An exposed glutamate, projecting from a helix, marked one side of the binding site on ribose-5-phosphate isomerase from Bacteria candidate phyla. Beside it ran a loop with hydrophobic side chains, a serine and a lysine. All structures and binding outcomes described here were computed, and none came from an experiment.

Target sequence: MIYIASDHGGFELKEKIIGFLEHKGILVSNKGPFTYDLNDDYPDYVAPVISKMREDPGSKAIFLCRNGVGVSVLANKFKGIRAALSWNTEHARSSRNDDDSNVLALPSDHLSEEQAFNIVAAWLDTPFSNEERHIRRLEKVKNLEKSAHG

Starting minibinder, 87 residues: MSEREKRQRYLAAVLFRVLEEGIDQGASPEAYAPYPLVQLIYREMRRAPSSAEPAEALLRLYAAMSEAEKDELFAQLYALLEARRRQ

Folding the sequences together gives this model.
Amino acid sequence: MIYIASDHGGFELKEKIIGFLEHKGILVSNKGPFTYDLNDDYPDYVAPVISKMREDPGSKAIFLCRNGVGVSVLANKFKGIRAALSWNTEHARSSRNDDDSNVLALPSDHLSEEQAFNIVAAWLDTPFSNEERHIRRLEKVKNLEKSAHG
Amino acid sequence: MSEREKRQRYLAAVLFRVLEEGIDQGASPEAYAPYPLVQLIYREMRRAPSSAEPAEALLRLYAAMSEAEKDELFAQLYALLEARRRQ
């Protein structure tokens, strides 16, 4: 499943991305906000998505806020999440190919609709390489994640 | 893929978004009573066990539909969306 969420800073672009994905025939689970709320905070939408991803192996999520940093930082606090903050298609593609990213973070203030659509398409269309060196690096990250206490 | 197949996939994705929002908002199946095929899918998506996603329920029912049933389903989706826009 592909999940999508934002705060108010990412709300308009999130709605545009949903329409873009629907036109490609891609099912997307919108986890809010469903209306613009200037007073919302992205953790309230992002954390529930991460909980669903734990129950949904192979799932991906797209998170948006103004600069993308907040949603990226938050997502990467959780075990098994590999969030990539991407600002162009080549970066998004490499995050999939090399790093098996399962979360795409988008900086809404810094992207046009067209840029965001191209980034999302490239990210979703790029498989993980499954190359030994990439797998090895990810296992090292995972082992450090297990031993982390805070 | 044909233009018809592209349109069908688009409308299935729209249907999924609409019905999942209804699940998240706790909508009763009675909200979809004017739209029997939409309501059928909604009930099955709500019943999806934790090990099966609502998307799997929609896609399974959709794949089992005849082309005539798919046409009727999407006519009901259009009527639903039109009714919401008037609100």

The binder's first helix placed Y10, A13, V14 and R17 around that glutamate, target E22, and laid F16, E20, E21 and D24 along the loop. Its third helix set L59 against target L27. Each variant was made from the baseline, the best design up to that point, and compared with it.

## Variant 1

A13K+R17Y+E21M altered the first helix, where A13 lay against target E22 and G25, R17 formed a salt bridge with E22, and E21 touched target F34. The variant was expected to be a much weaker binder. It could not be placed reliably on the target. Crowding at position 13 or loss of the bridge may have contributed.

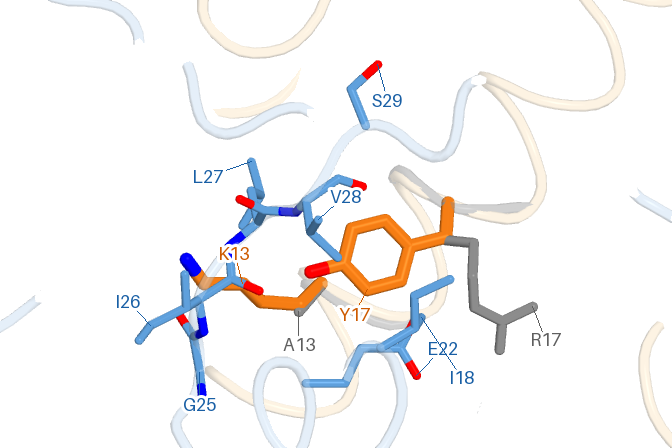
R17Y and A13K overlaid on the baseline pose near target E22 and G25, with old side chains gray, new ones orange and target residues blue. Here and below, any dashes link polar atoms that lie close in one sampled model; the text goes by what most predictions agree on, which may be fewer bonds.

## Variant 2

In A12L+A33R+Y78R, only A12 had reached the target, grazing L27. The predicted effect was positive, and this became the baseline. None of the new side chains made lasting contact with the target, so the contacts did not explain the gain.

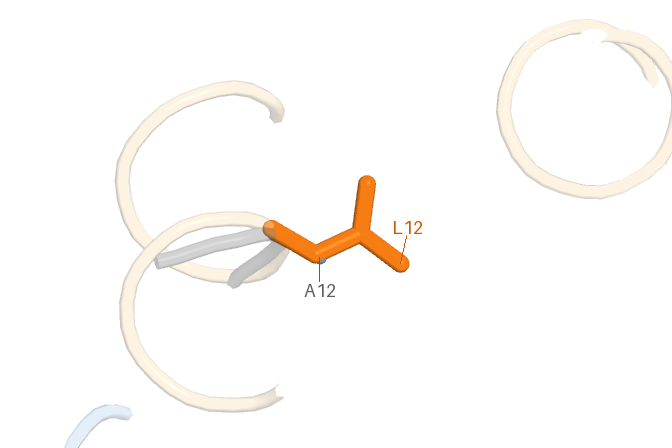
A12L, with no target residue near enough to show.

## Variant 3

E20N+D24F+S51N replaced both acids paired with target K31. E20 had also hydrogen-bonded to target S29, and S51 to target Y3 and the K52 backbone. The variant was predicted to bind more weakly. N20 bonded to the backbone of target N30, F24 met target F34, and N51 lost contact. The new interactions apparently could not replace the old polar ones.

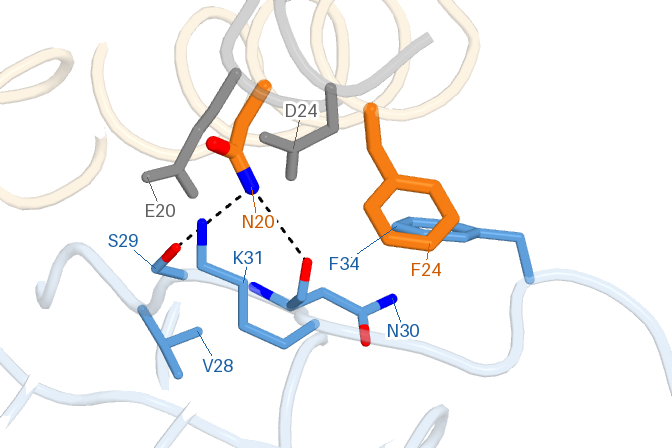
E20N and D24F beside target S29, N30, K31 and F34.

## Variant 4

A55W enlarged a third-helix alanine that brushed target M1 and L27. It was predicted to be deleterious. The tryptophan rested against target M1 and D56, but its bulk may have disturbed the seating of the helix.

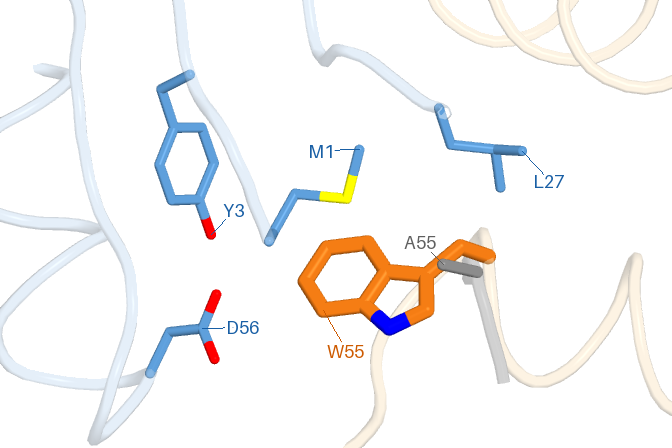
A55W among target M1, Y3, L27 and D56.

## Variant 5

V14N put an amide where valine had leaned on target E22. The predicted effect was negative. N14 hydrogen-bonded to E22, but an exposed hydrogen bond competes with water, and asparagine is a poor helix former. Either could have mattered.

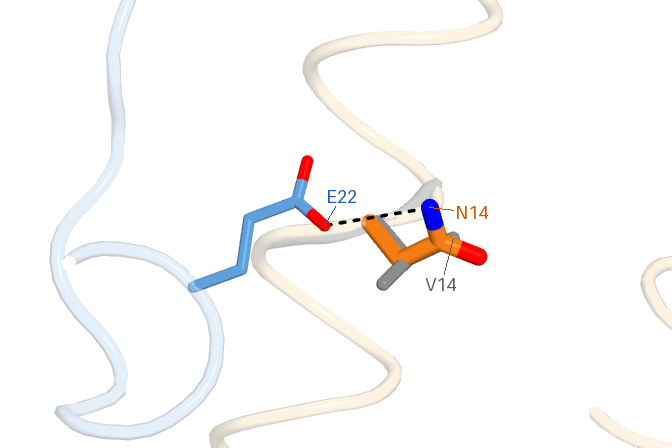
V14N next to target E22.

## Variant 6

V14K+S51W+L59D changed residues touching target E22, Y3 and K52, and L27, respectively. The variant was predicted to bind far more weakly. K14 gained a salt bridge with E22, but W51 only skimmed Y3 and D59 scarcely reached L27. Lost hydrogen bonds and hydrophobic packing plausibly outweighed the new bridge.

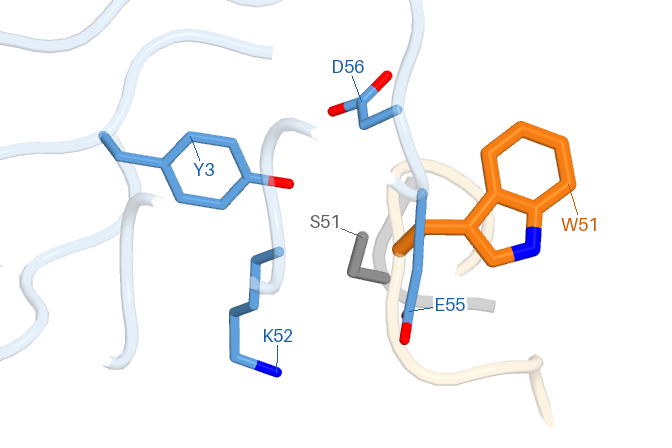
S51W near target Y3, K52, E55 and D56.

## Variant 7

A55L lengthened the alanine that lightly touched target M1 and L27. A much weaker binder was expected. L55 pressed against both, while binder L59 lost its hold on L27. Together with the tryptophan result, this suggested little room at position 55.

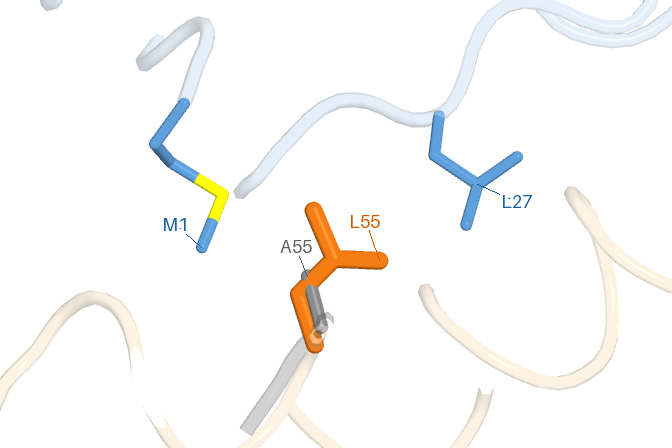
A55L with target M1 and L27.

## Variant 8

E20D shortened the acid that hydrogen-bonded to target S29 and paired with target K31. The variant was predicted to bind more tightly and became the baseline. D20 kept both interactions, and binder A13 settled against target G25. With one less rotatable bond, aspartate may have given up less freedom on binding.

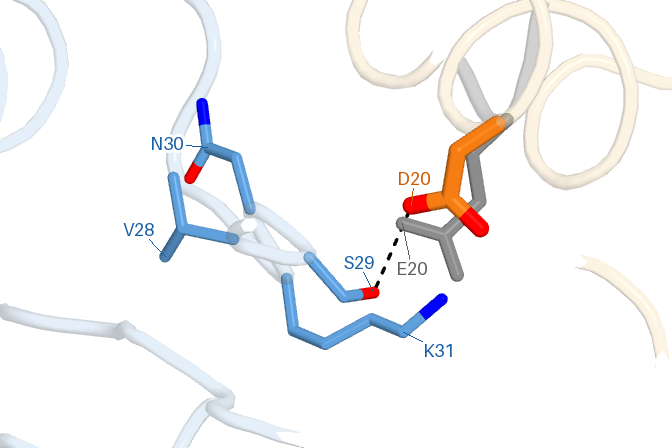
E20D beside target S29 and K31.

## Variant 9

V14R+D20W+L59I replaced that aspartate, along with the valine on target E22 and the leucine on target L27. The predicted effect was strongly negative. No dependable binding arrangement emerged. Tryptophan could not reproduce the salt bridge to target K31, a possible cause that was not tested alone.

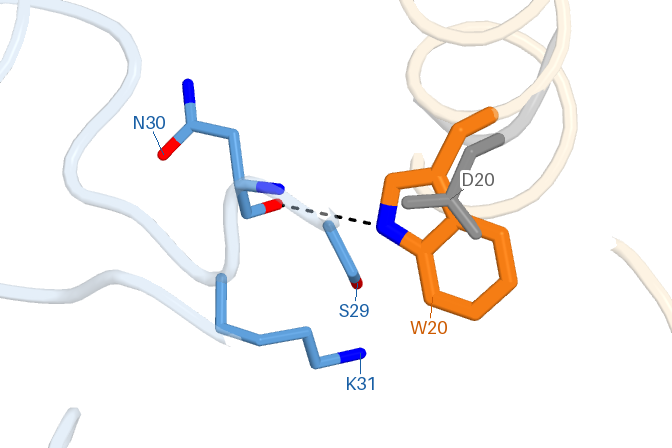
D20W near target S29, N30 and K31.

## Variant 10

F16Y+R17E+D24S changed the ring lying across target M1, L27, V28 and S29, and the salt-bridge partners of target E22 and K31. The combination was predicted to be highly deleterious. The binder's placement became uncertain. Repulsion between E17 and target E22 was one likely factor, alongside the lost bridges and a hydroxyl added to a packed ring.

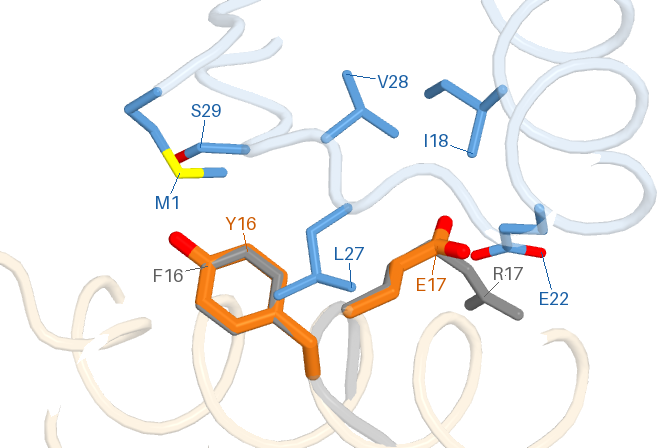
R17E and F16Y overlaid on the baseline pose near target M1, E22, L27 and S29.

## Variant 11

L59R put a charge in place of the leucine on target L27. It was predicted to be neutral, and the baseline stood. R59 made only glancing contact with L27, suggesting that close packing here was dispensable.

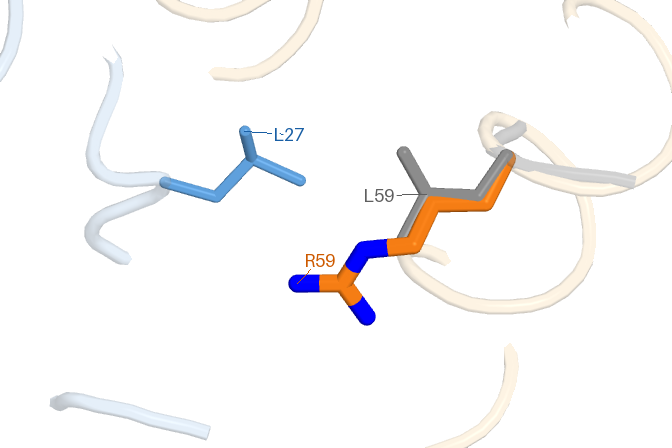
L59R beside target L27.

## Variant 12

V14K+E21M+S51H altered residues resting on target E22, F34 and K52, respectively. The variant was expected to be a weaker binder. Yet K14 paired with E22, M21 stayed on F34, and H51 hydrogen-bonded to target Y3 and the K52 backbone. These added contacts left the decline unexplained.

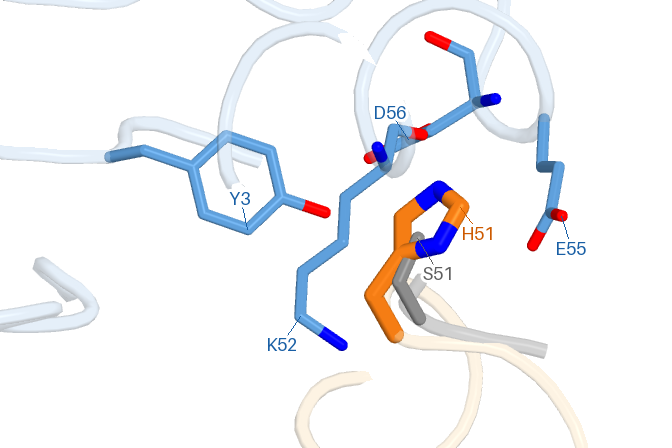
S51H among target Y3, K52, E55 and D56.

## Variant 13

P54R replaced a third-helix proline that had no persistent target contact. The substitution was predicted to be beneficial and entered the baseline. R54 lay near target K31, a like charge unlikely to help directly. Elsewhere, binder R17, E21 and S51 gained packing against target I18, N30 and M1, respectively, while D20 lost its packing against target S29. Removing proline, which lacks a backbone hydrogen-bond donor, may have let the helix settle differently.

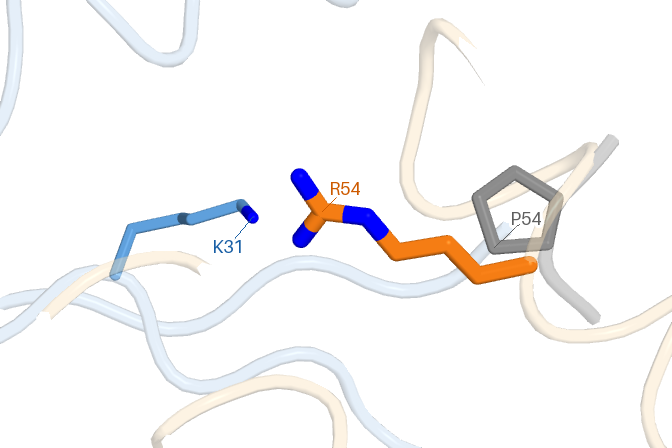
P54R near target K31.

## Variant 14

V14K alone replaced the valine against target E22. The predicted effect was negligible, so valine stayed. Lysine kept the packing and added a salt bridge, perhaps of little value because binder R17 already paired with E22. By inference, the other substitutions probably caused the losses in variants 6 and 12.

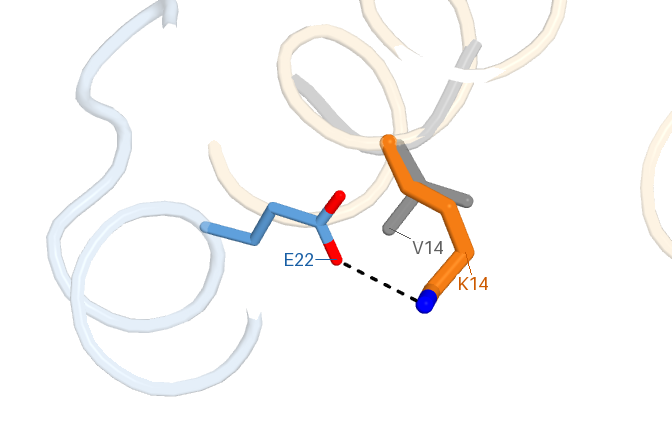
V14K next to target E22.

## Variant 15

F16L+S51N+A52M changed the ring spanning target M1 and L27 to S29, the serine now bonded to target S29 and K31, and an alanine grazing target M1, Y3 and D56. The variant was predicted to bind much more weakly. L16 held only L27, whereas N51 retained the hydrogen bonds and M52 brushed D56. Loss of the broad aromatic contact seemed the likeliest cause, though it was not isolated.

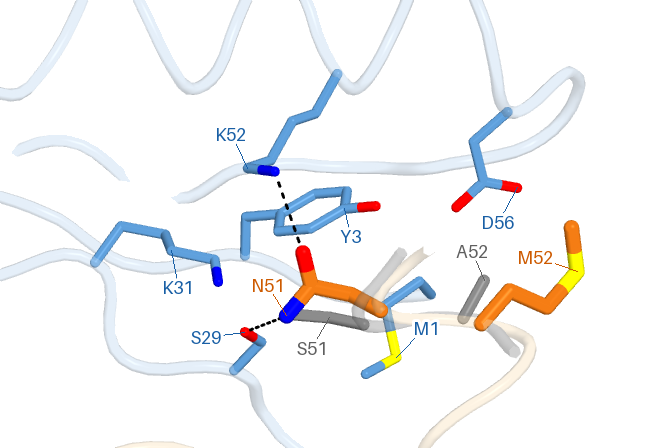
S51N and A52M near target Y3, S29, K31, K52 and D56.

## Variant 16

Y10E+L12A+A52S replaced the tyrosine on target E22 and H23, a leucine without lasting contact, and the alanine near target D56. A large negative effect was predicted. E10 hydrogen-bonded to H23 but left E22, A12 grazed target L27, and S52 bonded to D56. Binder R17 and Q25 lost contact with target I18 and F34. An acid near E22, or reversal of A12L, may have unsettled the first helix.

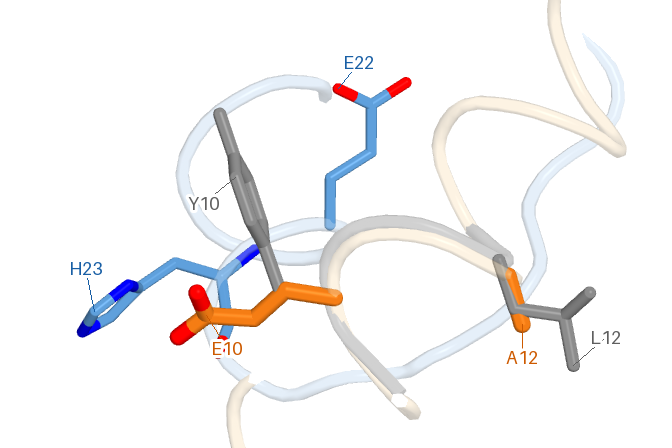
Y10E and L12A with target E22 and H23.

## Variant 17

Y10F+I23V+D24E made conservative changes to the ring on target E22 and H23, a noncontacting isoleucine, and an acid paired with target K31. The set was predicted to be deleterious. F10 and E24 preserved those interactions, E24 also reached target F34, and V23 stayed clear, so the contacts offered no explanation.

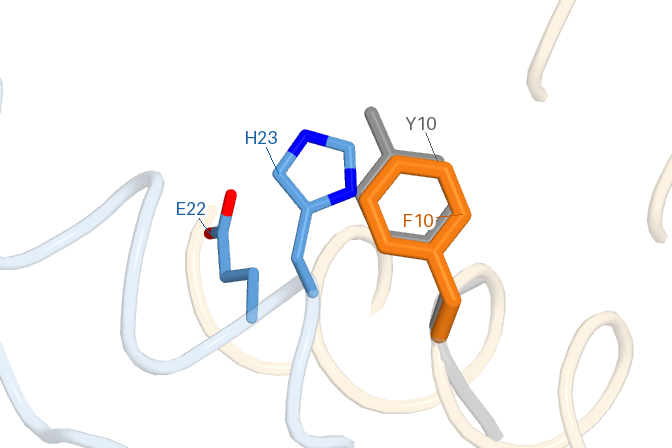
Y10F against target E22 and H23.

## Variant 18

A52S added a hydroxyl to the alanine bordering target M1, Y3 and D56. Predicted binding was about the same, and the baseline was kept. S52 hydrogen-bonded to D56, perhaps merely replacing water. This pointed to Y10E, L12A or both as the source of the loss in variant 16.

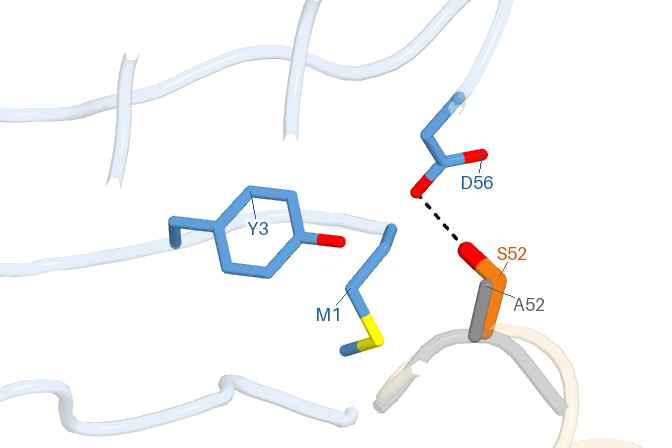
A52S near target M1, Y3 and D56.

## Variant 19

A52R gave the same lightly contacting position a long, basic side chain. It was predicted to be neutral and was not retained. R52 formed a salt bridge with target D56, whose benefit may have been offset by immobilizing a flexible side chain.

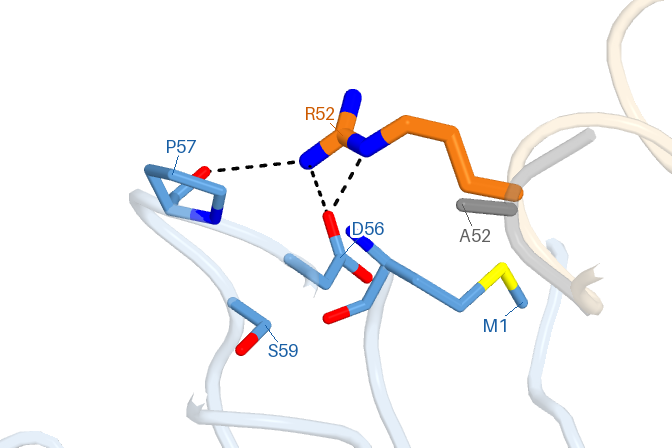
A52R near target M1, D56 and P57.

## What the predictions favored

The best design was variant 13, which carried A12L+E20D+A33R+P54R+Y78R and was predicted to bind far more tightly than the starting minibinder.

Final sequence: MSEREKRQRYLLAVLFRVLDEGIDQGASPEAYRPYPLVQLIYREMRRAPSSAERAEALLRLYAAMSEAEKDELFAQLRALLEARRRQ

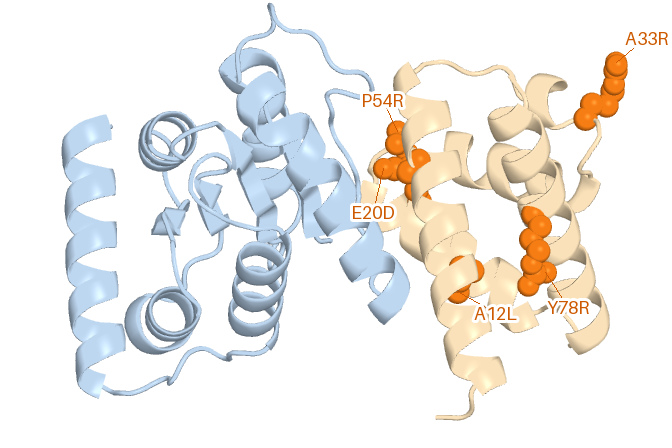
The final complex, with the target pale blue, the binder pale orange and side chains that differ from the start as orange spheres.

The first helix carried most of the modelled interface. The predictions favored aromatic Y10 on target E22 and H23, small A13 against target G25, aromatic F16 across the target loop, and basic R17 opposite E22. They also favored short acids at binder positions 20 and 24, facing target K31. Of these preferences, only aspartate over glutamate at position 20 was isolated. Position 14 accepted valine or lysine, but asparagine was disfavored.

In the third helix, the predictions favored arginine over proline at 54 and a small residue at 55. Serine remained at 51, where replacements appeared only in unfavorable combinations, while 52 and 59 each tolerated arginine. The predictions argued against bulk at 55 and, less directly, against acids near target E22, a smaller side chain at 16 and removal of the acids facing target K31. An added hydrogen bond or salt bridge at 14 or 52 brought no predicted gain.